Designing a minibinder against a Streptomyces phasin domain-containing protein

The target is a phasin domain-containing protein from Streptomyces.

Target sequence: MSVIDKSTSRDAALQEAFSAEVDALYAQSACGEANAALQCALELRSFLAVAEEHLERVHNIAEADCQMGELSSDDLHRHDQWIEAAEANCDLYGSALDELLLTMPPPSHPNVPRAGPRPKVTATAPPAPPGPRAGAVQARRP

Starting binder sequence: PLIELFRLLVKPFKRFIKRIISLLKARPSNGENSSKLARILSRVLKKARKQFDEFFDEFFEDLEE

Here is the predicted structure of the unmutated complex.
Amino acid sequence: MSVIDKSTSRDAALQEAFSAEVDALYAQSACGEANAALQCALELRSFLAVAEEHLERVHNIAEADCQMGELSSDDLHRHDQWIEAAEANCDLYGSALDELLLTMPPPSHPNVPRAGPRPKVTATAPPAPPGPRAGAVQARRP
Amino acid sequence: PLIELFRLLVKPFKRFIKRIISLLKARPSNGENSSKLARILSRVLKKARKQFDEFFDEFFEDLEE
Repeated sequence: MSVIDKSTSRDAALQEAFSAEVDALYAQSACGEANAALQCALELRSFLAVAEEHLERVHNIAEADCQMGELSSDDLHRHDQWIEAAEANCDLYGSALDELLLTMPPPSHPNVPRAGPRPKVTATAPPAPPGPRAGAVQARRP
Repeated sequence: PLIELFRLLVKPFKRFIKRIISLLKARPSNGENSSKLARILSRVLKKARKQFDEFFDEFFEDLEE
């Protein structure tokens, strides 16, 4: 089963951001029609799919150890460490994909510099109105 | 169980870091979204390296006993 056929926790958000099904998005990338943001999003989605499957496998390994015999406190702690590491991988890929989707398409507010002492009045600076240029997909043609 | 854990966690994590570095090298040629993408990927790479260091410290402590 390929990564395209696997489900991830971010598939709904990805499909909403790019207005297409996951399989259609991978097809666009294979045809060379994907922009850099979509290509990066699909790479992150592919790693997320593998990471979420691996989290399930880590749980299954811990379950199998439990069935093979009695577990000590040290064994349970070690299983917790394995699960925590697998969850951290899922969070890494998932949060990166979340940030990409919030920042790139469709952006309604720019990233603010991390200048701590400068509170930005973002509530009084309304986002740029949704313009037809947002539909012109990277409007950059040489 | 250690070999299996290495296959499940460490190898894919190393592949991810390599892919992020490759994406950073490939991106700068085209467009206004290039700097936003570079910021996201650089932040992800920084988090990935920190997470990798913490993960290995715990494993090496367990292995050395």

Every structure and binding outcome described here is a computer prediction, not a measurement.

The first variant makes two substitutions in the binder's first helix, P12H and F16W. In the starting design, our template, P12 rests against the target's H54, and F16 sits among the target's L44, F47, L92 and Y93. Predicted affinity decreases, and the variant cannot be placed reliably on the target. Tryptophan may be too large for a site that fits phenylalanine, though the histidine could also be responsible.

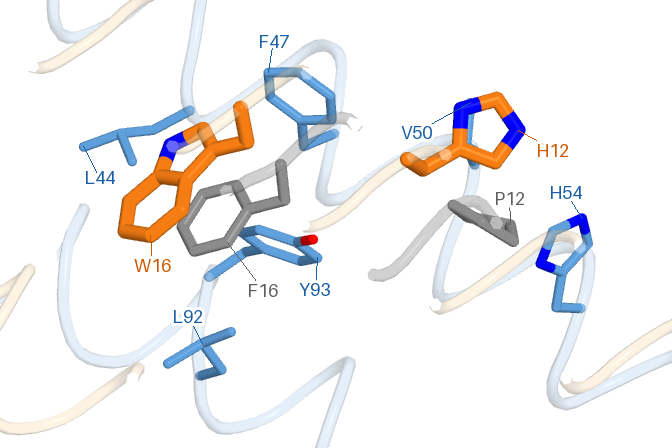
P12H and F16W near the target's F47, H54, L92 and Y93, with old side chains in gray, new ones in orange and target residues in blue. Only one of the repeated predictions is pictured each time, with dashes for its possible hydrogen bonds; the text counts only contacts that most of the models share.

Next come L9N, K36Q and R43K. The binder's L9 contacts the target's A85 and A86, K36 lies against the target's M104, and R43 forms a salt bridge with the target's E99. The modelled interface deteriorates, leaving the binding mode uncertain. One plausible cause is L9N, since alanine side chains offer a polar amide no hydrogen-bond partner.

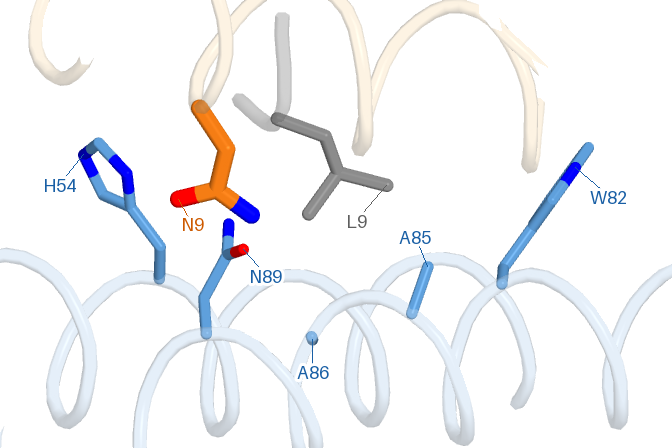
L9N overlaid on the template's pose, near the target's W82, A85 and A86.

Another variant combines R19T, R39K and R43L. The binder's R19 lies along the target's F47 and pairs with its E43, R43 pairs with the target's E99, and R39 has no lasting contact. Predicted affinity decreases, and no dependable pose emerges. Neither threonine nor leucine can form a salt bridge, so the loss of charge pairing is a likely explanation.

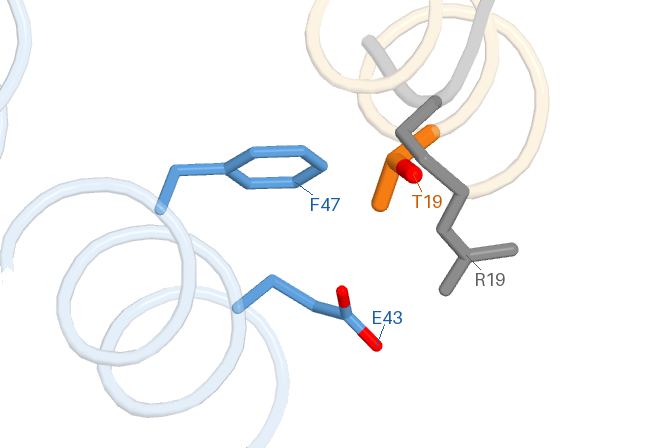
R19T beside the target's E43 and F47.

A48T and E58Q both fall in the binder's second helix, where A48 grazes the target's L92 and E58 grazes its Q81. Here the modelled interface deteriorates, with no well-defined complex. Such light contacts do little to explain the result, although β-branched threonine suits a helix less well than alanine does.

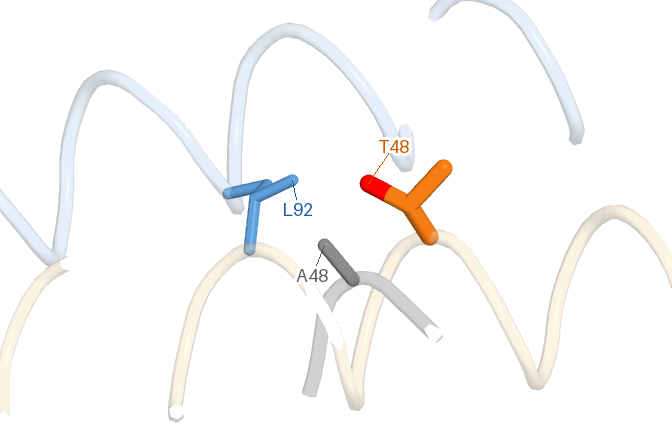
A48T overlaid on the template's pose, next to the target's L92.

E58R and D62Y replace two acidic residues near the binder's C-terminus. E58 only brushes the target's Q81, and D62 makes no consistent contact. The pair decreases predicted affinity and leaves the binder's placement in doubt. The old contacts give no clear reason, but the added positive charge may sit poorly near the target's R78.

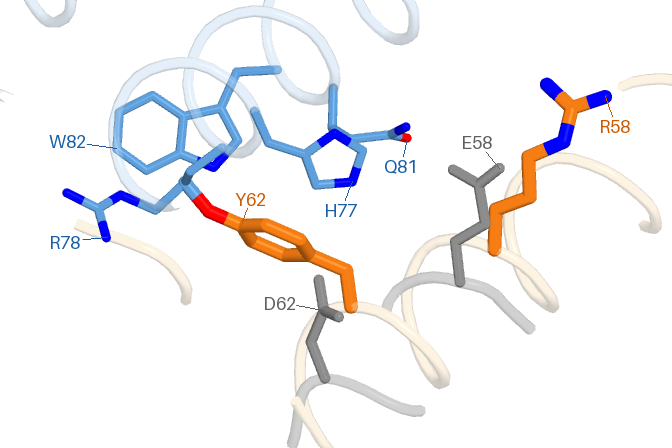
E58R and D62Y near the target's H77, R78, Q81 and W82.

Now consider E4K with L8Y. The binder's E4 touches the target's I61, while L8 lies against the target's H54 and R57 and has a backbone-mediated hydrogen bond with H54. The modelled interface deteriorates, and the pose is unresolved. Lysine might be repelled by the target's R57, or tyrosine might crowd H54; this variant cannot separate the two.

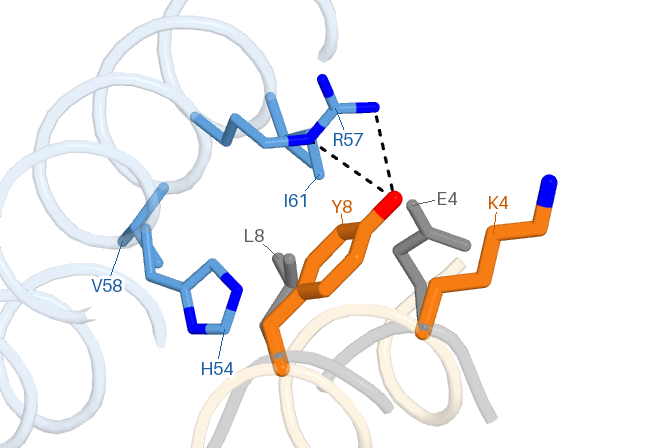
E4K and L8Y beside the target's H54, R57, V58 and I61.

L9Q and E58G alter the leucine facing the target's A85 and A86 and the glutamate skimming its Q81. Predicted affinity decreases, again without a trustworthy pose. As with L9N, an amide at a nonpolar contact is suspect, but glycine could also loosen the second helix.

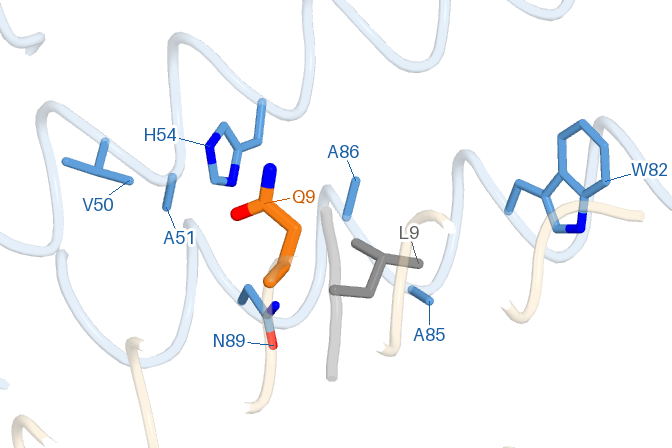
L9Q overlaid on the template's pose, among the target's H54, A85, A86 and N89.

R19K is a single substitution, at the arginine that meets the target's E43 and F47. Predicted affinity is essentially unchanged, and the starting design remains the template. Lysine keeps both the salt bridge and the contact with the ring, while the binder's A48 settles closer to the target's L92. A long, positively charged side chain appears sufficient here.

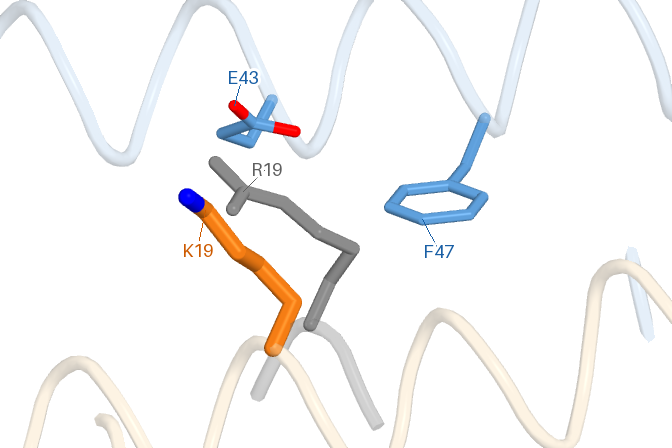
R19K with the target's E43 and F47.

K47R changes a second-helix lysine that has only glancing contact with the target's L92. The modelled interface improves, and this variant becomes the template. The binder's R47 forms a salt bridge with the target's D91 and lies against L92, and its F55 gains contact with the target's E84. Since the charge is the same, the benefit probably comes from arginine's longer reach and broad guanidinium group.

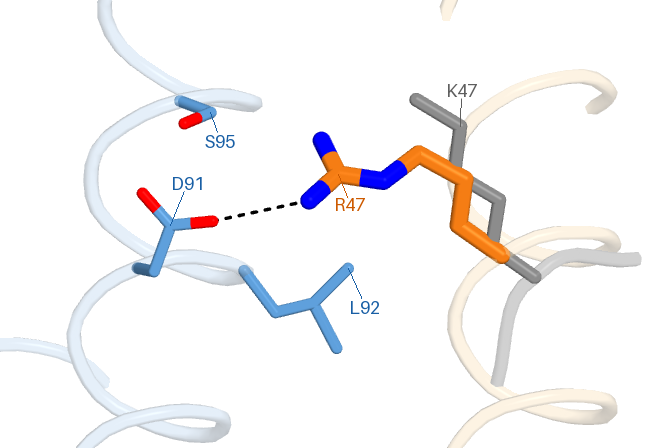
K47R near the target's D91, L92 and S95.

On this template we examine L9W, R15V and F59I. L9 contacts the target's A86, R15 leans on the target's F47, and F59 has no regular partner. Predicted affinity decreases, and the complex is poorly defined. Together with L9N and L9Q, this suggests that position 9 prefers a nonpolar side chain of moderate size, although none of these substitutions is tested alone.

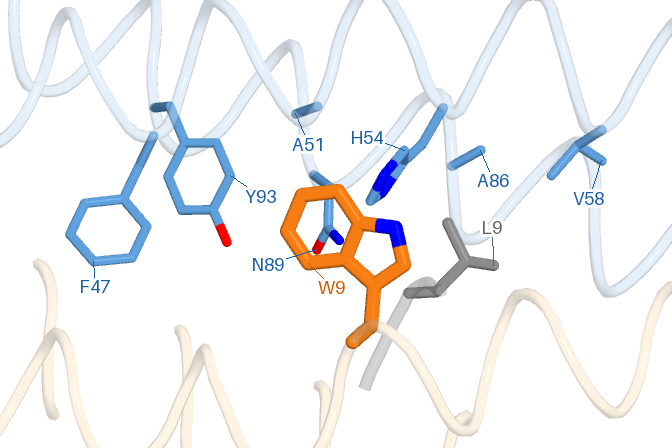
L9W overlaid on the template's pose, near the target's H54, A86 and N89.

L2V, F16M and F55M affect both helices. L2 touches the target's R78 and W82, F16 sits among its L44, F47, L92 and Y93, and F55 covers its E84, A85 and A88. The modelled interface deteriorates sharply, and no credible pose is found. Shortening a leucine and exchanging two flat rings for flexible chains probably weakens packing at several sites at once.

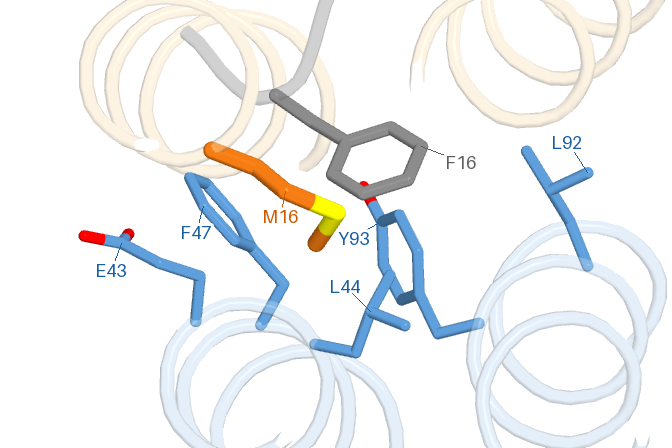
F16M overlaid on the template's pose, among the target's L44, F47, L92 and Y93.

P12S and F13N change adjacent residues of the first helix. In the current template, P12 touches the target's V50, and F13 lies against its N89, L92 and Y93. Predicted affinity increases, and both substitutions are carried forward. S12 hydrogen-bonds to the target's Y93, and N13 to the target's N89. The helix also seems to shift: L5 leaves the target's W82 and takes over L8's contacts with H54, while L2 reaches the target's I61. The new hydrogen bonds may help, as may removing a proline, which interrupts a helix's own hydrogen bonding.

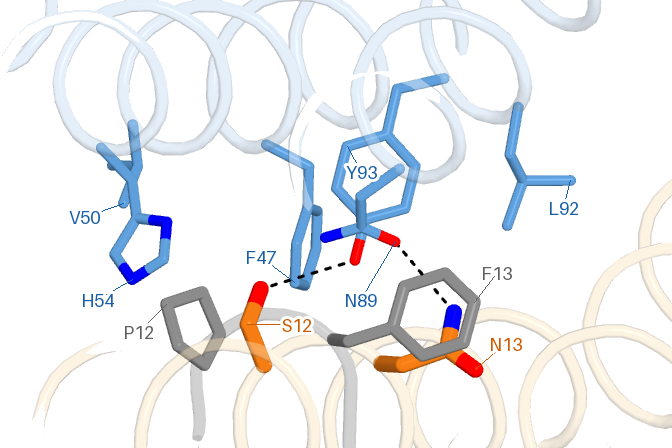
P12S and F13N near the target's V50, N89, L92 and Y93.

R43K now appears alone, at the binder's salt bridge with the target's E99. The modelled interface holds steady, so the template keeps its arginine. Lysine forms the same bridge, suggesting that either basic residue serves. By inference, the earlier decrease with L9N, K36Q and R43K owes more to the other two substitutions.

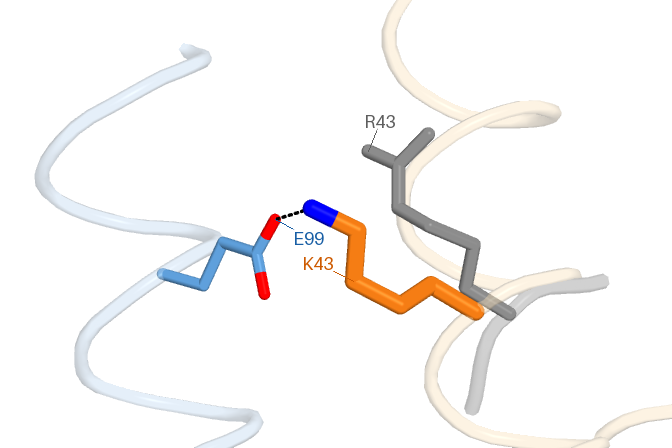
R43K opposite the target's E99.

S12A and F16M replace the serine bonded to the target's Y93 and the phenylalanine enclosed by its L44, F47, L92 and Y93. There is a large decrease in predicted affinity, and the pose becomes unreliable. Alanine gives up the hydroxyl and offers little packing in return. F16M, however, is common to both steep declines, which points to the ring at position 16 without proving its role.

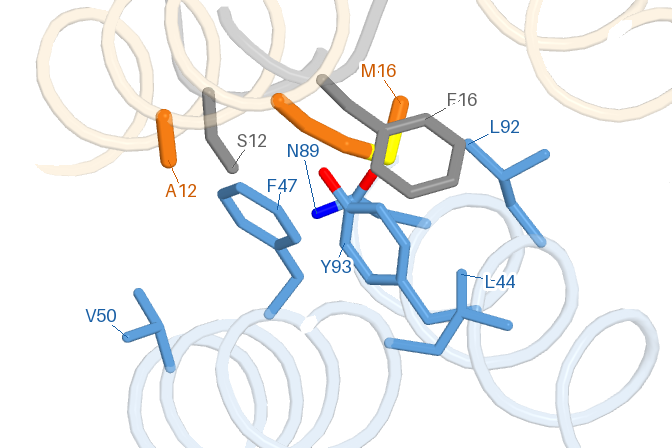
S12A and F16M beside the target's L44, F47, L92 and Y93.

S12L and E58L put leucine in place of that same Y93-bonded serine and of the glutamate at the fringe of the target's Q81. The modelled interface improves, and the pair enters the template. L12 nestles against the target's F47, V50, A51 and Y93, whereas L58 still only grazes Q81; the binder's L37 loses contact with the target's M104. Position 12 is the likelier source of the gain, with nonpolar packing apparently more than repaying the lost hydrogen bonding.

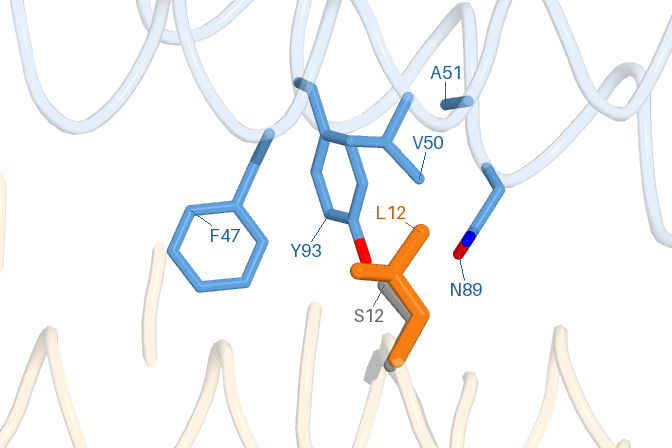
S12L among the target's F47, V50, A51 and Y93.

L2M, F6H and E65Q lie toward the ends of the chain. L2 now sits among the target's V58, I61, A62, H79 and W82, F6 rests on W82, and E65 lightly touches the target's R78. Predicted affinity increases, and all three substitutions are retained. Each new residue keeps its predecessor's partners, so the contacts do not explain the gain. Flexible methionine may simply fit its pocket more closely.

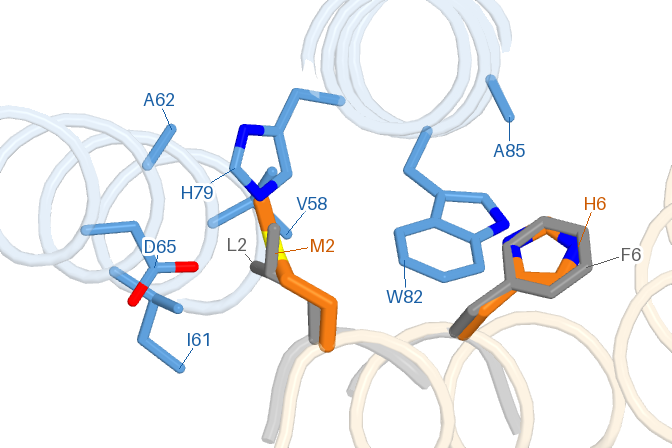
L2M and F6H near the target's V58, I61, H79 and W82.

This last variant is the best overall, carrying L2M, F6H, P12L, F13N, K47R, E58L and E65Q relative to the start. Its predicted affinity is far higher, and its interface is modelled with confidence.

Final binder sequence: PMIELHRLLVKLNKRFIKRIISLLKARPSNGENSSKLARILSRVLKRARKQFDEFFDLFFEDLEQ

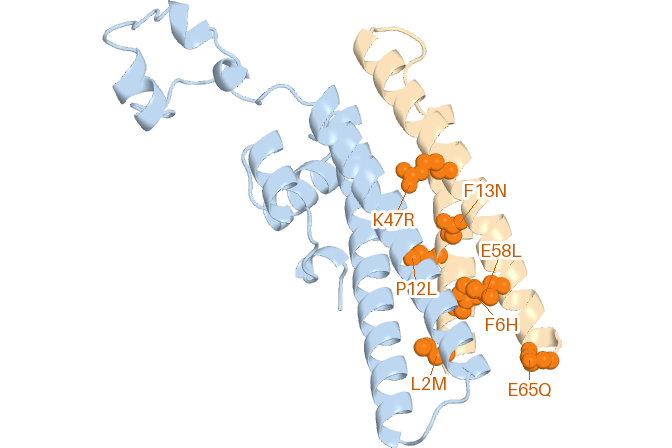
The final complex, with the target in pale blue, the binder in pale orange and side chains that differ from the start as orange spheres.

The predictions favor a binder that lays nonpolar side chains along the target's helices. At the center, they favor phenylalanine at binder position 16, among the target's L44, F47, L92 and Y93, and leucine at 12, against its F47, V50 and A51. Leucine at 9 covers the target's H54 and A85. At one end, the binder's M2 and L5 meet the target's V58 and I61, while H6 and L58 contact its W82. Along the second helix, F55 covers the target's A85 and A88, and L37, I40 and V44 meet the patch around its C40, A96 and L100, though those last three binder positions are never varied.

Polar residues are favored where they have a partner. Asparagine at binder position 13 bonds to the target's N89. Arginine or lysine serves at 19 and 43, opposite the target's E43 and E99, while arginine is preferred at 47, opposite its D91. In the final model, the binder's D62 also pairs with the target's R78.

The predictions argue against amides or tryptophan at position 9, methionine or tryptophan at 16, and removing the positive charges at 19 and 43. These cautions all come from combined substitutions, so they are less certain than the lessons from single ones.